The target is a toxin from Rhodospirillales.

Target sequence, possibly a single domain of the protein: MCKRLRVSAPAKADLAHIGDHTRRVWGAAQKHKYLGLIKDKFNALRRMPGLGASRNDIAAGLRALMAERHIIFYRETQTELEIVRVLHGNMDVEALREGVLSVEL

Starting antibody Fv, with heavy and light chains each numbered sequentially: VH: QVQLVESGGGVVQPGRSLRLSCAASGFVFKIYGMHWVRQAPGKGLEWVAIISYDGSEKYYADSVKGRFTISRDNSKNTLHLQMNSLRAEDTAIYYCARAAFGFPPPSYFFGMHVWGQGTTVTVSS VL: QSVLTQPPSVSEAPRQRVTISCSGSSSNIGGNDVNWYQQFPGKAPKLLIYYNEFRRSGVSDRFSGSKSGTSASLAISGLQSEDEAYYYCAAWDDSLDAVVFGGGTKLTVL

This is the structural model for those sequences.
Amino acid sequence: MCKRLRVSAPAKADLAHIGDHTRRVWGAAQKHKYLGLIKDKFNALRRMPGLGASRNDIAAGLRALMAERHIIFYRETQTELEIVRVLHGNMDVEALREGVLSVEL
Amino acid sequence: QVQLVESGGGVVQPGRSLRLSCAASGFVFKIYGMHWVRQAPGKGLEWVAIISYDGSEKYYADSVKGRFTISRDNSKNTLHLQMNSLRAEDTAIYYCARAAFGFPPPSYFFGMHVWGQGTTVTVSS
Amino acid sequence: QSVLTQPPSVSEAPRQRVTISCSGSSSNIGGNDVNWYQQFPGKAPKLLIYYNEFRRSGVSDRFSGSKSGTSASLAISGLQSEDEAYYYCAAWDDSLDAVVFGGGTKLTVL
Repeated sequence: MCKRLRVSAPAKADLAHIGDHTRRVWGAAQKHKYLGLIKDKFNALRRMPGLGASRNDIAAGLRALMAERHIIFYRETQTELEIVRVLHGNMDVEALREGVLSVEL
Repeated sequence: QVQLVESGGGVVQPGRSLRLSCAASGFVFKIYGMHWVRQAPGKGLEWVAIISYDGSEKYYADSVKGRFTISRDNSKNTLHLQMNSLRAEDTAIYYCARAAFGFPPPSYFFGMHVWGQGTTVTVSS
Repeated sequence: QSVLTQPPSVSEAPRQRVTISCSGSSSNIGGNDVNWYQQFPGKAPKLLIYYNEFRRSGVSDRFSGSKSGTSASLAISGLQSEDEAYYYCAAWDDSLDAVVFGGGTKLTVL
């Protein structure tokens, strides 16, 4: 039983930026492959929302899963799996925390 | 407390320069895109410039290109606007404003969530 | 002359509904999201609506936004005297590589 996937507006922008950067540095084939790997993680999270570590320290109900060089921040609701942000894992902790919290507008 | 405070406004003659500053506090400045927006007396809002969170991308309104330079110092949590060759039509209140979300490139514009109180620039003979 | 077109003013009686239009083109509203600002005299603008239809936290559900094609709309229901302000739409413009504002609409509650 899979919950419906919802990608937030900021997370869509994150994915677009990742794709543009990967294409510029590594070419179109690598862009397709890398975004495919991230999408595979989204599908895994729909089936098993508990895969990522709890990040209740950042926000209630928040979880995080590593996907290659990025961190998928997500949250489960009764009906949906929400992708909150997809941020580079090399960012410092303060930047990651604030980037996630800014979605709470 | 999340806050933006502009300074550096004043009265100057046409052709002169001014440098505006915007001090940020209460949030992690280095992850947000920053804007300058101006409003001439009795007129609407006019967007002036944006700088990306890391300073790598800068965009300007056509009315100020070549005369104004946006910059930021992430170590000091400050945003700046260098205004050269000032004209009477540059007379306005100048606001600094923070992008709504951290990190998105300028073209993923989600609005300006935090605004300062503004600083007044008057260009007159 | 603003890139986005708004009516200069609108007015309506208390407790009624008003709609403020914002007309653009394929290079701005047609391909990019719209946000709306409220500005009282002497004050900085305040973000009301982002991503076409989402209300900023703390904004009354009497405010709603929508977008269709190259046009956007801000609707305000249950009008109150404190809604008297200027309202601006804004979007990114892909041709100009710039944020563009509407000219602003003065709302009067009769």

Every structure and effect described here comes from computational prediction, and none has been measured.

Trial 1 puts isoleucine in place of heavy Phe103 and threonine in place of heavy Pro104, both in CDR-H3. The variant's predicted engagement with the target fades, and the starting design remains the template. In that design, Phe103 lies against target Leu87, Met91 and Gly99, and Pro104 against target Ala13. The variant cannot be placed reliably, so a smaller hydrophobic side chain and a less constrained loop are only possible explanations.

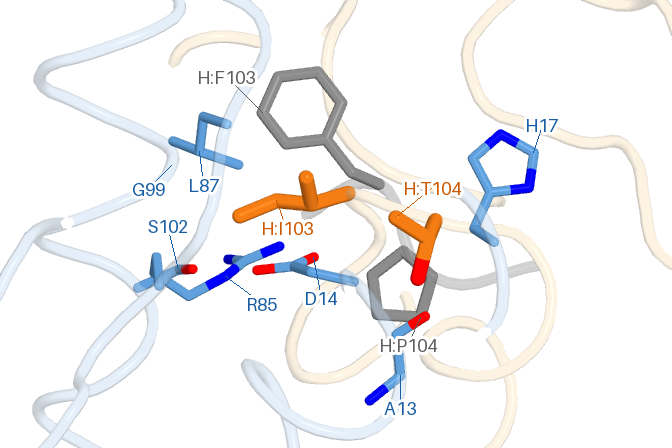
Heavy Ile103 and Thr104 overlaid on the template's pose near target Ala13, Leu87 and Gly99, with old side chains gray, new ones orange and target residues blue. Dashes in these pictures mark polar contacts in a single prediction; the discussion ignores those that don't recur across predictions.

Trial 2 introduces arginine in place of heavy Lys30, leucine in place of heavy Pro104 and arginine in place of heavy Pro105. This variant is predicted to bind far better and becomes the template. In CDR-H1, Lys30 pairs only with target Asp92, whereas the broader charged group of Arg30 also reaches Glu94. Leu104 keeps the contact with target Ala13. Arg105 still rests on target His17 and adds a salt bridge to Asp20, despite the nearby positive charge of Arg24. Heavy Tyr108 also gains a hydrogen bond to that aspartate. The added polar contacts plausibly help, but no single mutation can take the credit.

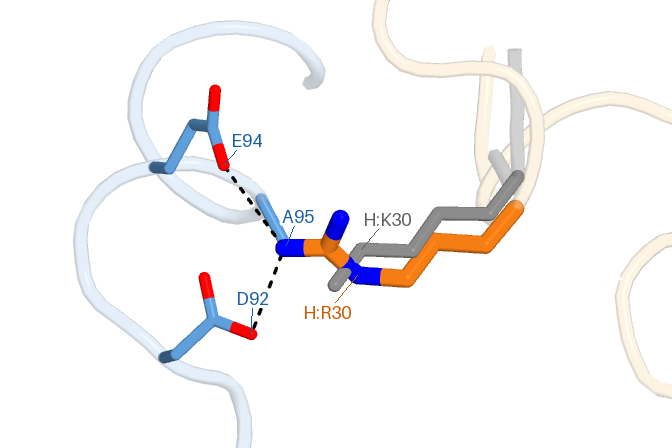
Arginine in place of heavy Lys30, beside target Asp92, Glu94 and Ala95.

Trial 3 has lysine in place of heavy Val28 and alanine in place of heavy Tyr108. With these present, the binder's hold is expected to loosen greatly, so both are dropped. Val28 sits against target Glu94 and Glu98, while Tyr108 covers target Ala13, Ala16 and His17 and hydrogen-bonds to Asp20. No dependable structure emerges. Lysine might suit the glutamates, but alanine cannot cover the surface that a tyrosine ring does.

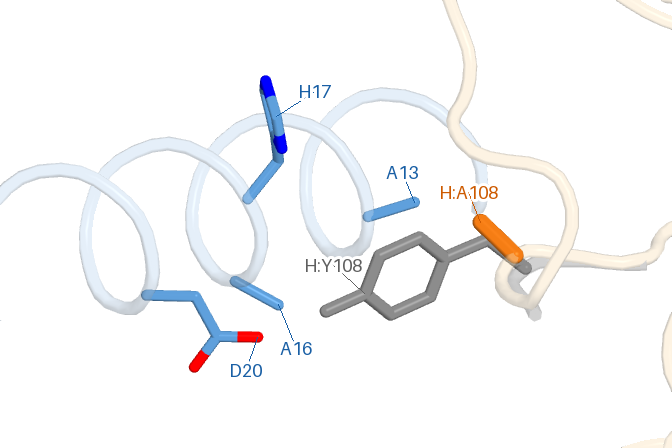
Alanine in place of heavy Tyr108, with target Ala13, Ala16, His17 and Asp20.

Trial 4 tests lysine in place of heavy Ala100, in CDR-H3. Once it is introduced, the design is predicted to be a tighter binder, and it becomes the template. Alanine only grazes target Ser102. The long, positive lysine donates a hydrogen bond to that residue's backbone and forms a salt bridge with target Glu104. Because the mutation comes alone, the gain belongs to it, probably through these new contacts.

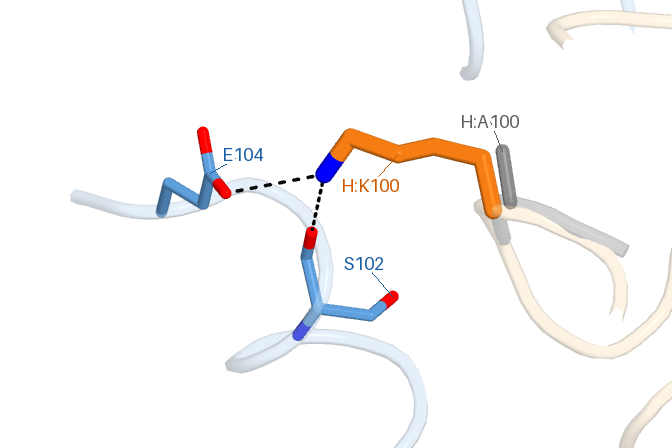
Lysine in place of heavy Ala100, with target Ser102 and Glu104.

Trial 5 combines isoleucine in place of heavy Phe103, glycine in place of heavy Arg105 and phenylalanine in place of light Tyr50, a framework residue. For predicted binding the combination is harmful, and the template stands. Ile103 keeps target Leu87 and Met91 and makes a backbone hydrogen bond to Arg85, but loses Ala95 and Gly99. Gly105 gives up target His17 and Asp20. Phe50 loses a faint contact with target Glu104, and heavy Lys100 no longer pairs with that glutamate. Several losses may add up here.

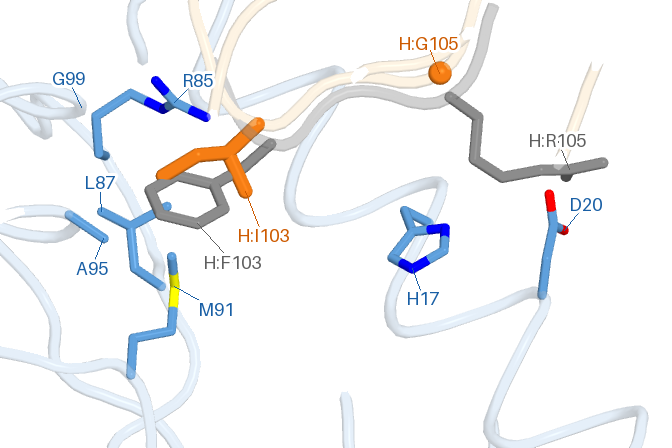
Heavy Ile103 and Gly105, with target His17, Asp20, Leu87 and Met91.

Trial 6 uses proline in place of heavy Tyr32, proline in place of heavy Leu104 and histidine in place of light Tyr50. What they do to modelled binding is weaken it sharply, and none is kept. In the template, Tyr32 of CDR-H1 hydrogen-bonds to target Glu98 and lies against Ser102, Leu104 meets Ala13, and Tyr50 brushes Glu104. The variant's orientation is uncertain. Since the starting design accommodates Pro104, suspicion falls more on Pro32, which lacks both aromatic ring and hydroxyl.

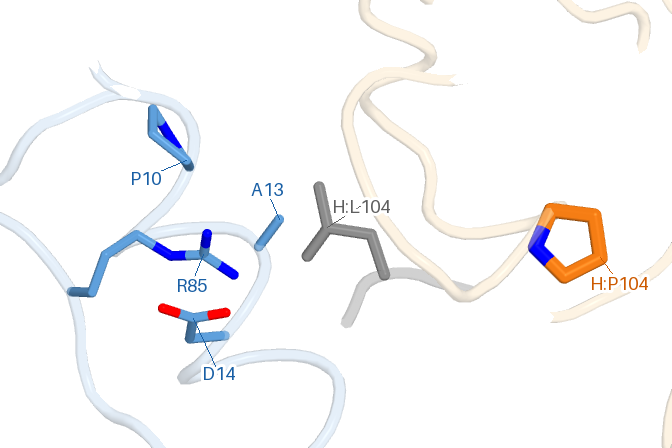
Proline in place of heavy Leu104, overlaid on the template's pose near target Pro10 and Ala13.

Trial 7 brings arginine in place of heavy Gly102 and glycine in place of heavy Tyr108. Predicted engagement fades markedly, leaving the template unchanged. Gly102 hydrogen-bonds through its backbone to target Arg85, so an arginine here could bring both crowding and charge repulsion. Gly108 has no side chain to offer target Ala13, Ala16 or Asp20. Without a trustworthy model of the variant, these remain inferences.

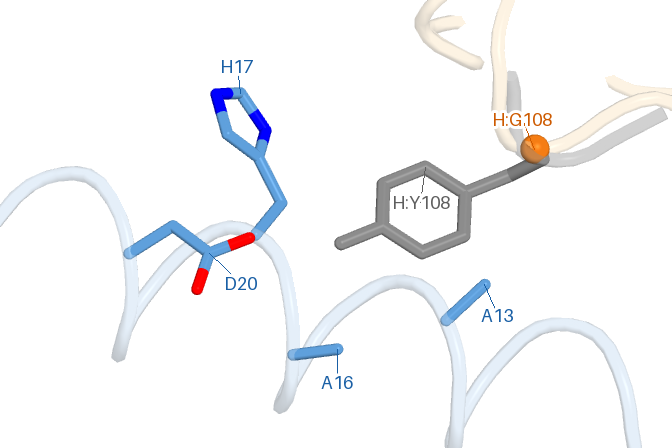
Glycine in place of heavy Tyr108, overlaid on the template's pose near target Ala13, Ala16 and Asp20.

Trial 8 places asparagine in place of heavy Tyr32, tryptophan in place of light Tyr50 and phenylalanine in place of light Tyr51. The variant is expected to bind far worse and is set aside. Its arrangement on the target is unresolved. Asparagine may be too short to reproduce Tyr32's contacts with target Glu98 and Ser102. The light mutations add bulk near target Glu104 and remove a hydroxyl from the CDR-L2 ring that touches Ala9.

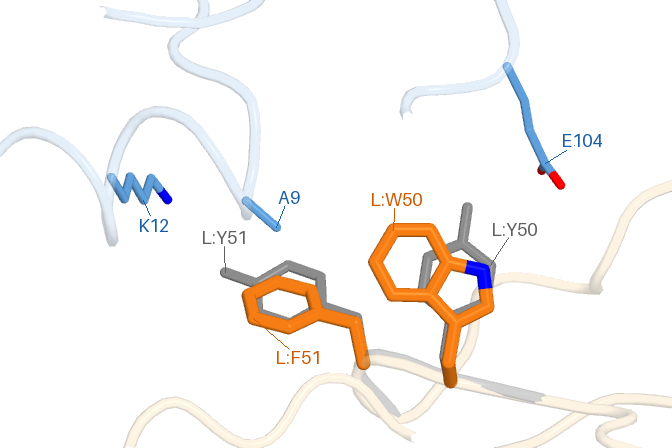
Light Trp50 and Phe51 overlaid on the template's pose, with target Ala9, Lys12 and Glu104.

Trial 9 has lysine in place of heavy Phe27 and leucine in place of heavy Tyr32. With both present, the predicted hold loosens greatly, and the template stays. No reliable complex is obtained. Phe27 hardly meets target Glu98, but an aromatic at this position often supports CDR-H1 from within. Leucine, meanwhile, cannot supply Tyr32's hydrogen bond to that glutamate.

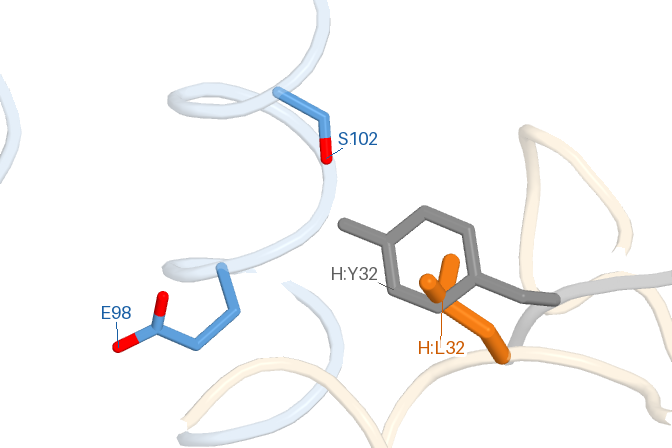
Leucine in place of heavy Tyr32, with target Glu98 and Ser102.

Trial 10 introduces glycine in place of heavy Ile31, histidine in place of heavy Leu104 and threonine in place of light Ser57. The design becomes a much weaker binder in the prediction and is discarded. Ile31 ordinarily rests on target Ala95 and Glu98, Leu104 on Ala13, and Ser57 just reaches Glu104. The new contacts cannot be established, but removing one hydrophobic side chain and making another polar could spoil the fit against both target helices.

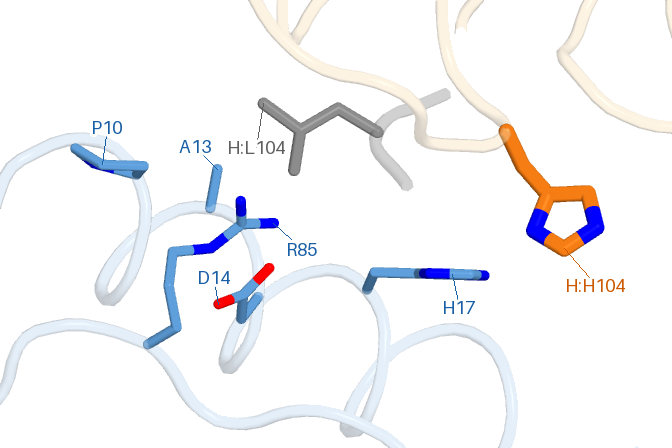
Histidine in place of heavy Leu104, overlaid on the template's pose near target Pro10, Ala13 and Asp14.

Trial 11 tests histidine in place of heavy Arg30, phenylalanine in place of heavy Tyr32 and leucine in place of heavy Phe110. These are very harmful to computed binding and are not retained. His30 loses the salt bridges to target Asp92 and Glu94. Phe32 makes no stable contact, suggesting that tyrosine's hydroxyl anchors its ring at target Glu98. Leu110 keeps target Ala9 but loses Pro10 and Ala13. Heavy Tyr108 picks up target His17, while heavy Lys100 loses its salt bridge.

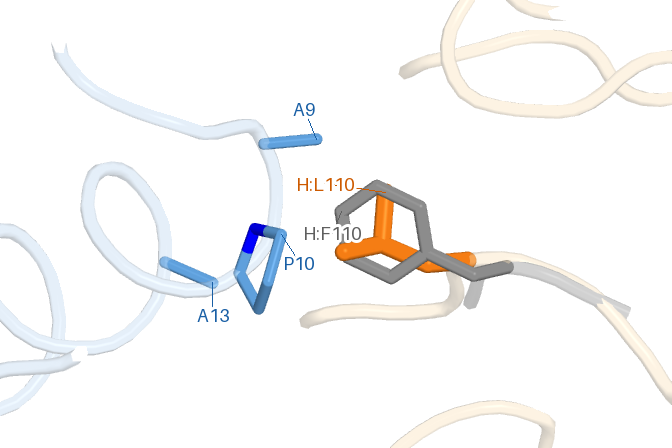
Leucine in place of heavy Phe110, with target Ala9, Pro10 and Ala13.

Trial 12 pairs histidine in place of heavy Arg30 with lysine in place of heavy Arg98. Their predicted effect is to weaken binding, so the template holds. Shorter and mostly uncharged, His30 merely skims target Asp92 and Ala95, and both salt bridges disappear. Lys98 loses only a marginal contact with target Glu98. Position 30 is therefore the likelier cause, although it is not isolated.

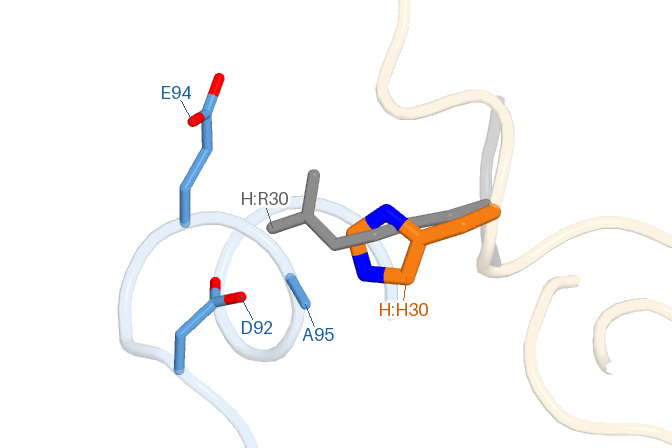
Histidine in place of heavy Arg30, with target Asp92, Glu94 and Ala95.

Trial 13 puts alanine in place of heavy Leu104, proline in place of heavy Arg105 and glycine in place of heavy Phe110. Modelled engagement falls steeply, and the variant is dropped. Ala104 and Gly110 make no lasting contact, withdrawing side chains from target Ala9, Pro10 and Ala13. Pro105 keeps target His17 but not Asp20, and heavy Lys100's salt bridge goes too. New contacts from heavy Gly102 to target Ser102 and light Tyr51 to target Pro10 apparently cannot compensate.

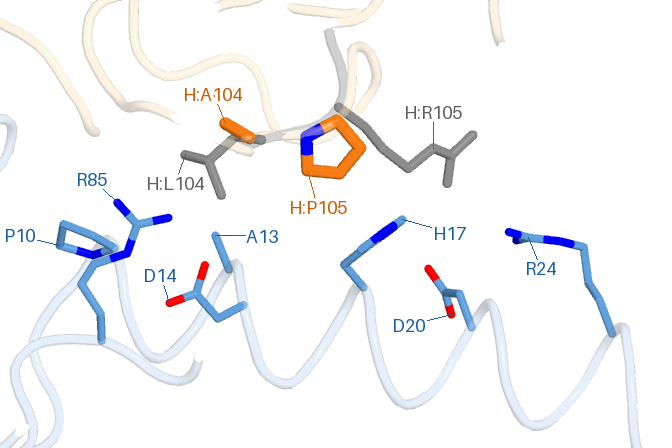
Heavy Ala104 and Pro105, with target Ala13, His17 and Asp20.

Trial 14 uses glutamine in place of heavy Arg105, isoleucine in place of heavy Phe110 and histidine in place of light Tyr50. The variant is predicted to bind worse, and the template remains. Gln105 retains target His17 without the Asp20 salt bridge, and Ile110, like leucine earlier, reaches only Ala9. Light His50 and heavy Lys100 both lose target Glu104. These losses seem to outweigh heavy Tyr108's added contact with target His17 and light Tyr51's new hydrogen bond to target Lys12.

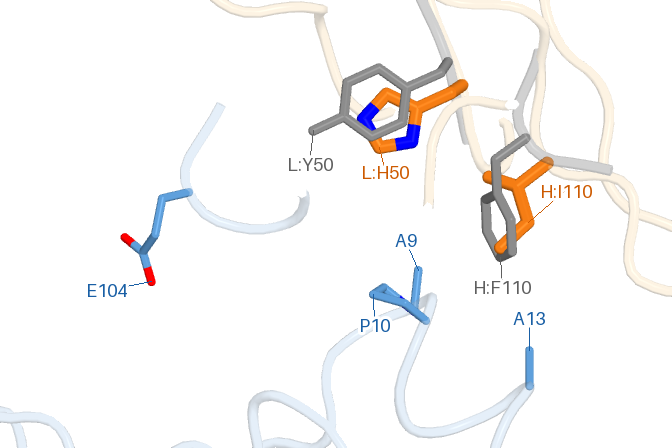
Heavy Ile110 and light His50, with target Ala9, Pro10, Ala13 and Glu104.

Trial 15 combines proline in place of heavy Lys100 with glycine in place of both heavy Phe103 and heavy Phe110. The hold is expected to loosen drastically, so none goes forward. The prediction settles on no credible binding mode. The mutations remove the charge facing target Glu104 and the rings covering the Leu87 and Ala9 patches, and they may also reshape CDR-H3.

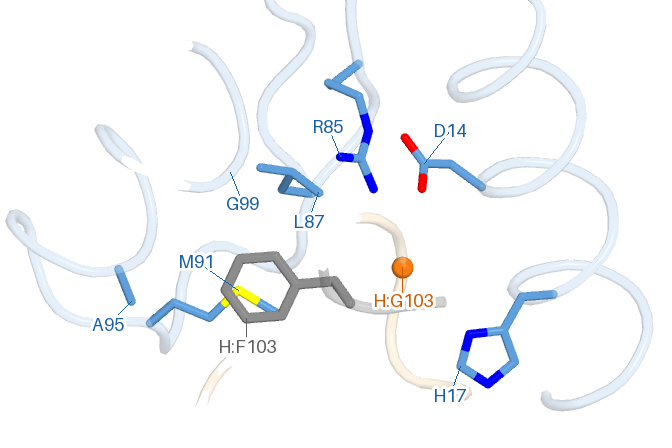
Glycine in place of heavy Phe103, overlaid on the template's pose near target Leu87, Met91, Ala95 and Gly99.

Trial 16 introduces proline in place of both heavy Arg105 and heavy Ser107. The design becomes a tighter binder by prediction and is the new template. Pro105, the starting residue, keeps target His17, giving up the Asp20 salt bridge but also the like charge beside Arg24. Position 107 has no steady contact before or after, yet heavy Leu104 gains target Pro10 and heavy Tyr108 gains His17. The prolines may stiffen the loop in a shape that fits. The Arg105 salt bridge is evidently dispensable here, which cautions against blaming earlier declines on its loss.

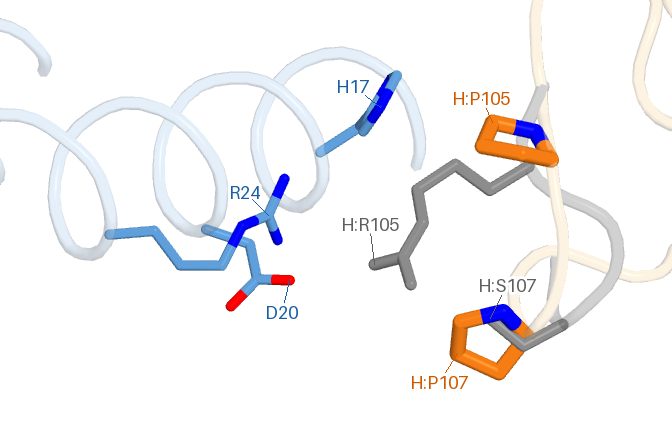
Prolines in place of heavy Arg105 and Ser107, with target His17, Asp20 and Arg24.

Trial 17 has tyrosine in place of heavy Phe103, phenylalanine in place of heavy Tyr108 and leucine in place of light Tyr51. The set is very harmful to predicted binding and is not adopted. Tyr103 keeps target Met91 and Ala95 but loses Leu87 and Gly99, perhaps because its hydroxyl fits this nonpolar patch poorly. Phe108 preserves the packing but loses a hydrogen bond to the backbone of target Ala16. Leu51 still touches target Ala9.

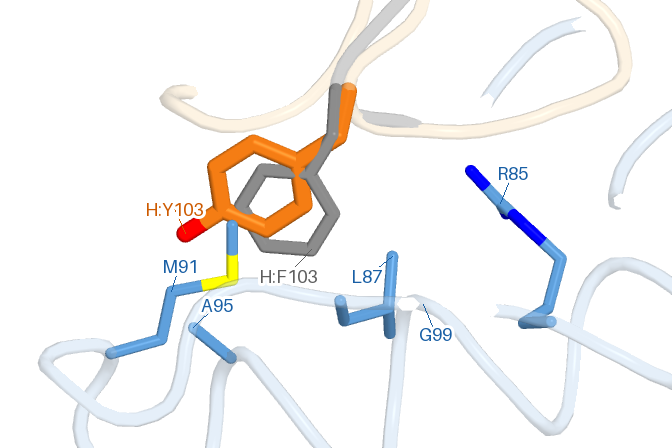
Tyrosine in place of heavy Phe103, with target Leu87, Met91, Ala95 and Gly99.

Trial 18 tests tyrosine in place of heavy Phe103 with tryptophan in place of heavy Phe110. Together they greatly weaken computed binding, and the template stands. Tyr103 again loses target Leu87 and Gly99. Trp110 fails to keep Ala9 and Ala13, and heavy Tyr108 also slips off target Ala13. Extra bulk may displace the loop, though neither mutation is tested alone.

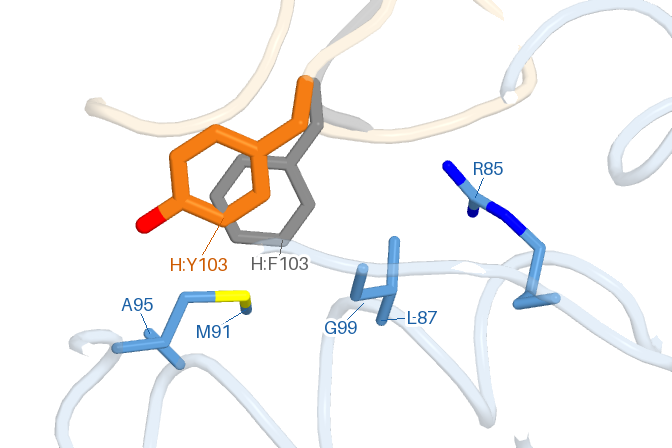
Heavy Tyr103 in place of phenylalanine, near target Arg85, Leu87 and Met91.

The best design is the template from trial 16, which has a confidently modelled interface and is predicted to bind far better than the start. It carries heavy Arg30, Lys100, Leu104 and Pro107, with position 105 back at proline.

Final sequence: VH: QVQLVESGGGVVQPGRSLRLSCAASGFVFRIYGMHWVRQAPGKGLEWVAIISYDGSEKYYADSVKGRFTISRDNSKNTLHLQMNSLRAEDTAIYYCARAKFGFLPPPYFFGMHVWGQGTTVTVSS VL: QSVLTQPPSVSEAPRQRVTISCSGSSSNIGGNDVNWYQQFPGKAPKLLIYYNEFRRSGVSDRFSGSKSGTSASLAISGLQSEDEAYYYCAAWDDSLDAVVFGGGTKLTVL

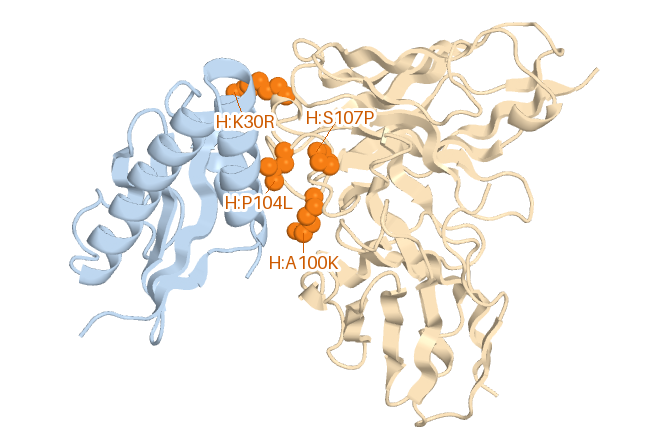
The final complex, with the target pale blue, the binder pale orange and side chains that differ from the start as orange spheres.

The predictions favor a binder that covers two largely nonpolar patches with CDR-H3. Heavy Phe103 suits target Leu87, Met91, Ala95 and Gly99. Around target Ala9 to His17, the preferred heavy residues are Phe101 and Phe110, a hydrophobic Leu104, and Tyr108 with its ring and hydroxyl, joined by light Tyr51. Heavy Gly102 lets the backbone approach target Arg85, and prolines at heavy 105 and 107 appear to support the loop's fit.

Along the target's acidic stretch, the predictions favor long, positive side chains: heavy Arg30 for Asp92 and Glu94, and heavy Lys100 for Glu104. Between them, heavy Val28 and Ile31 provide packing, and heavy Tyr32 hydrogen-bonds to target Glu98.

They disfavor shrinking or enlarging the rings at heavy 103 and 110, stripping the side chain from 31 or 108, replacing Tyr32, and putting histidine at 30. Only Lys100 is tested alone, so the other preferences rest on combined mutations and their modelled contacts.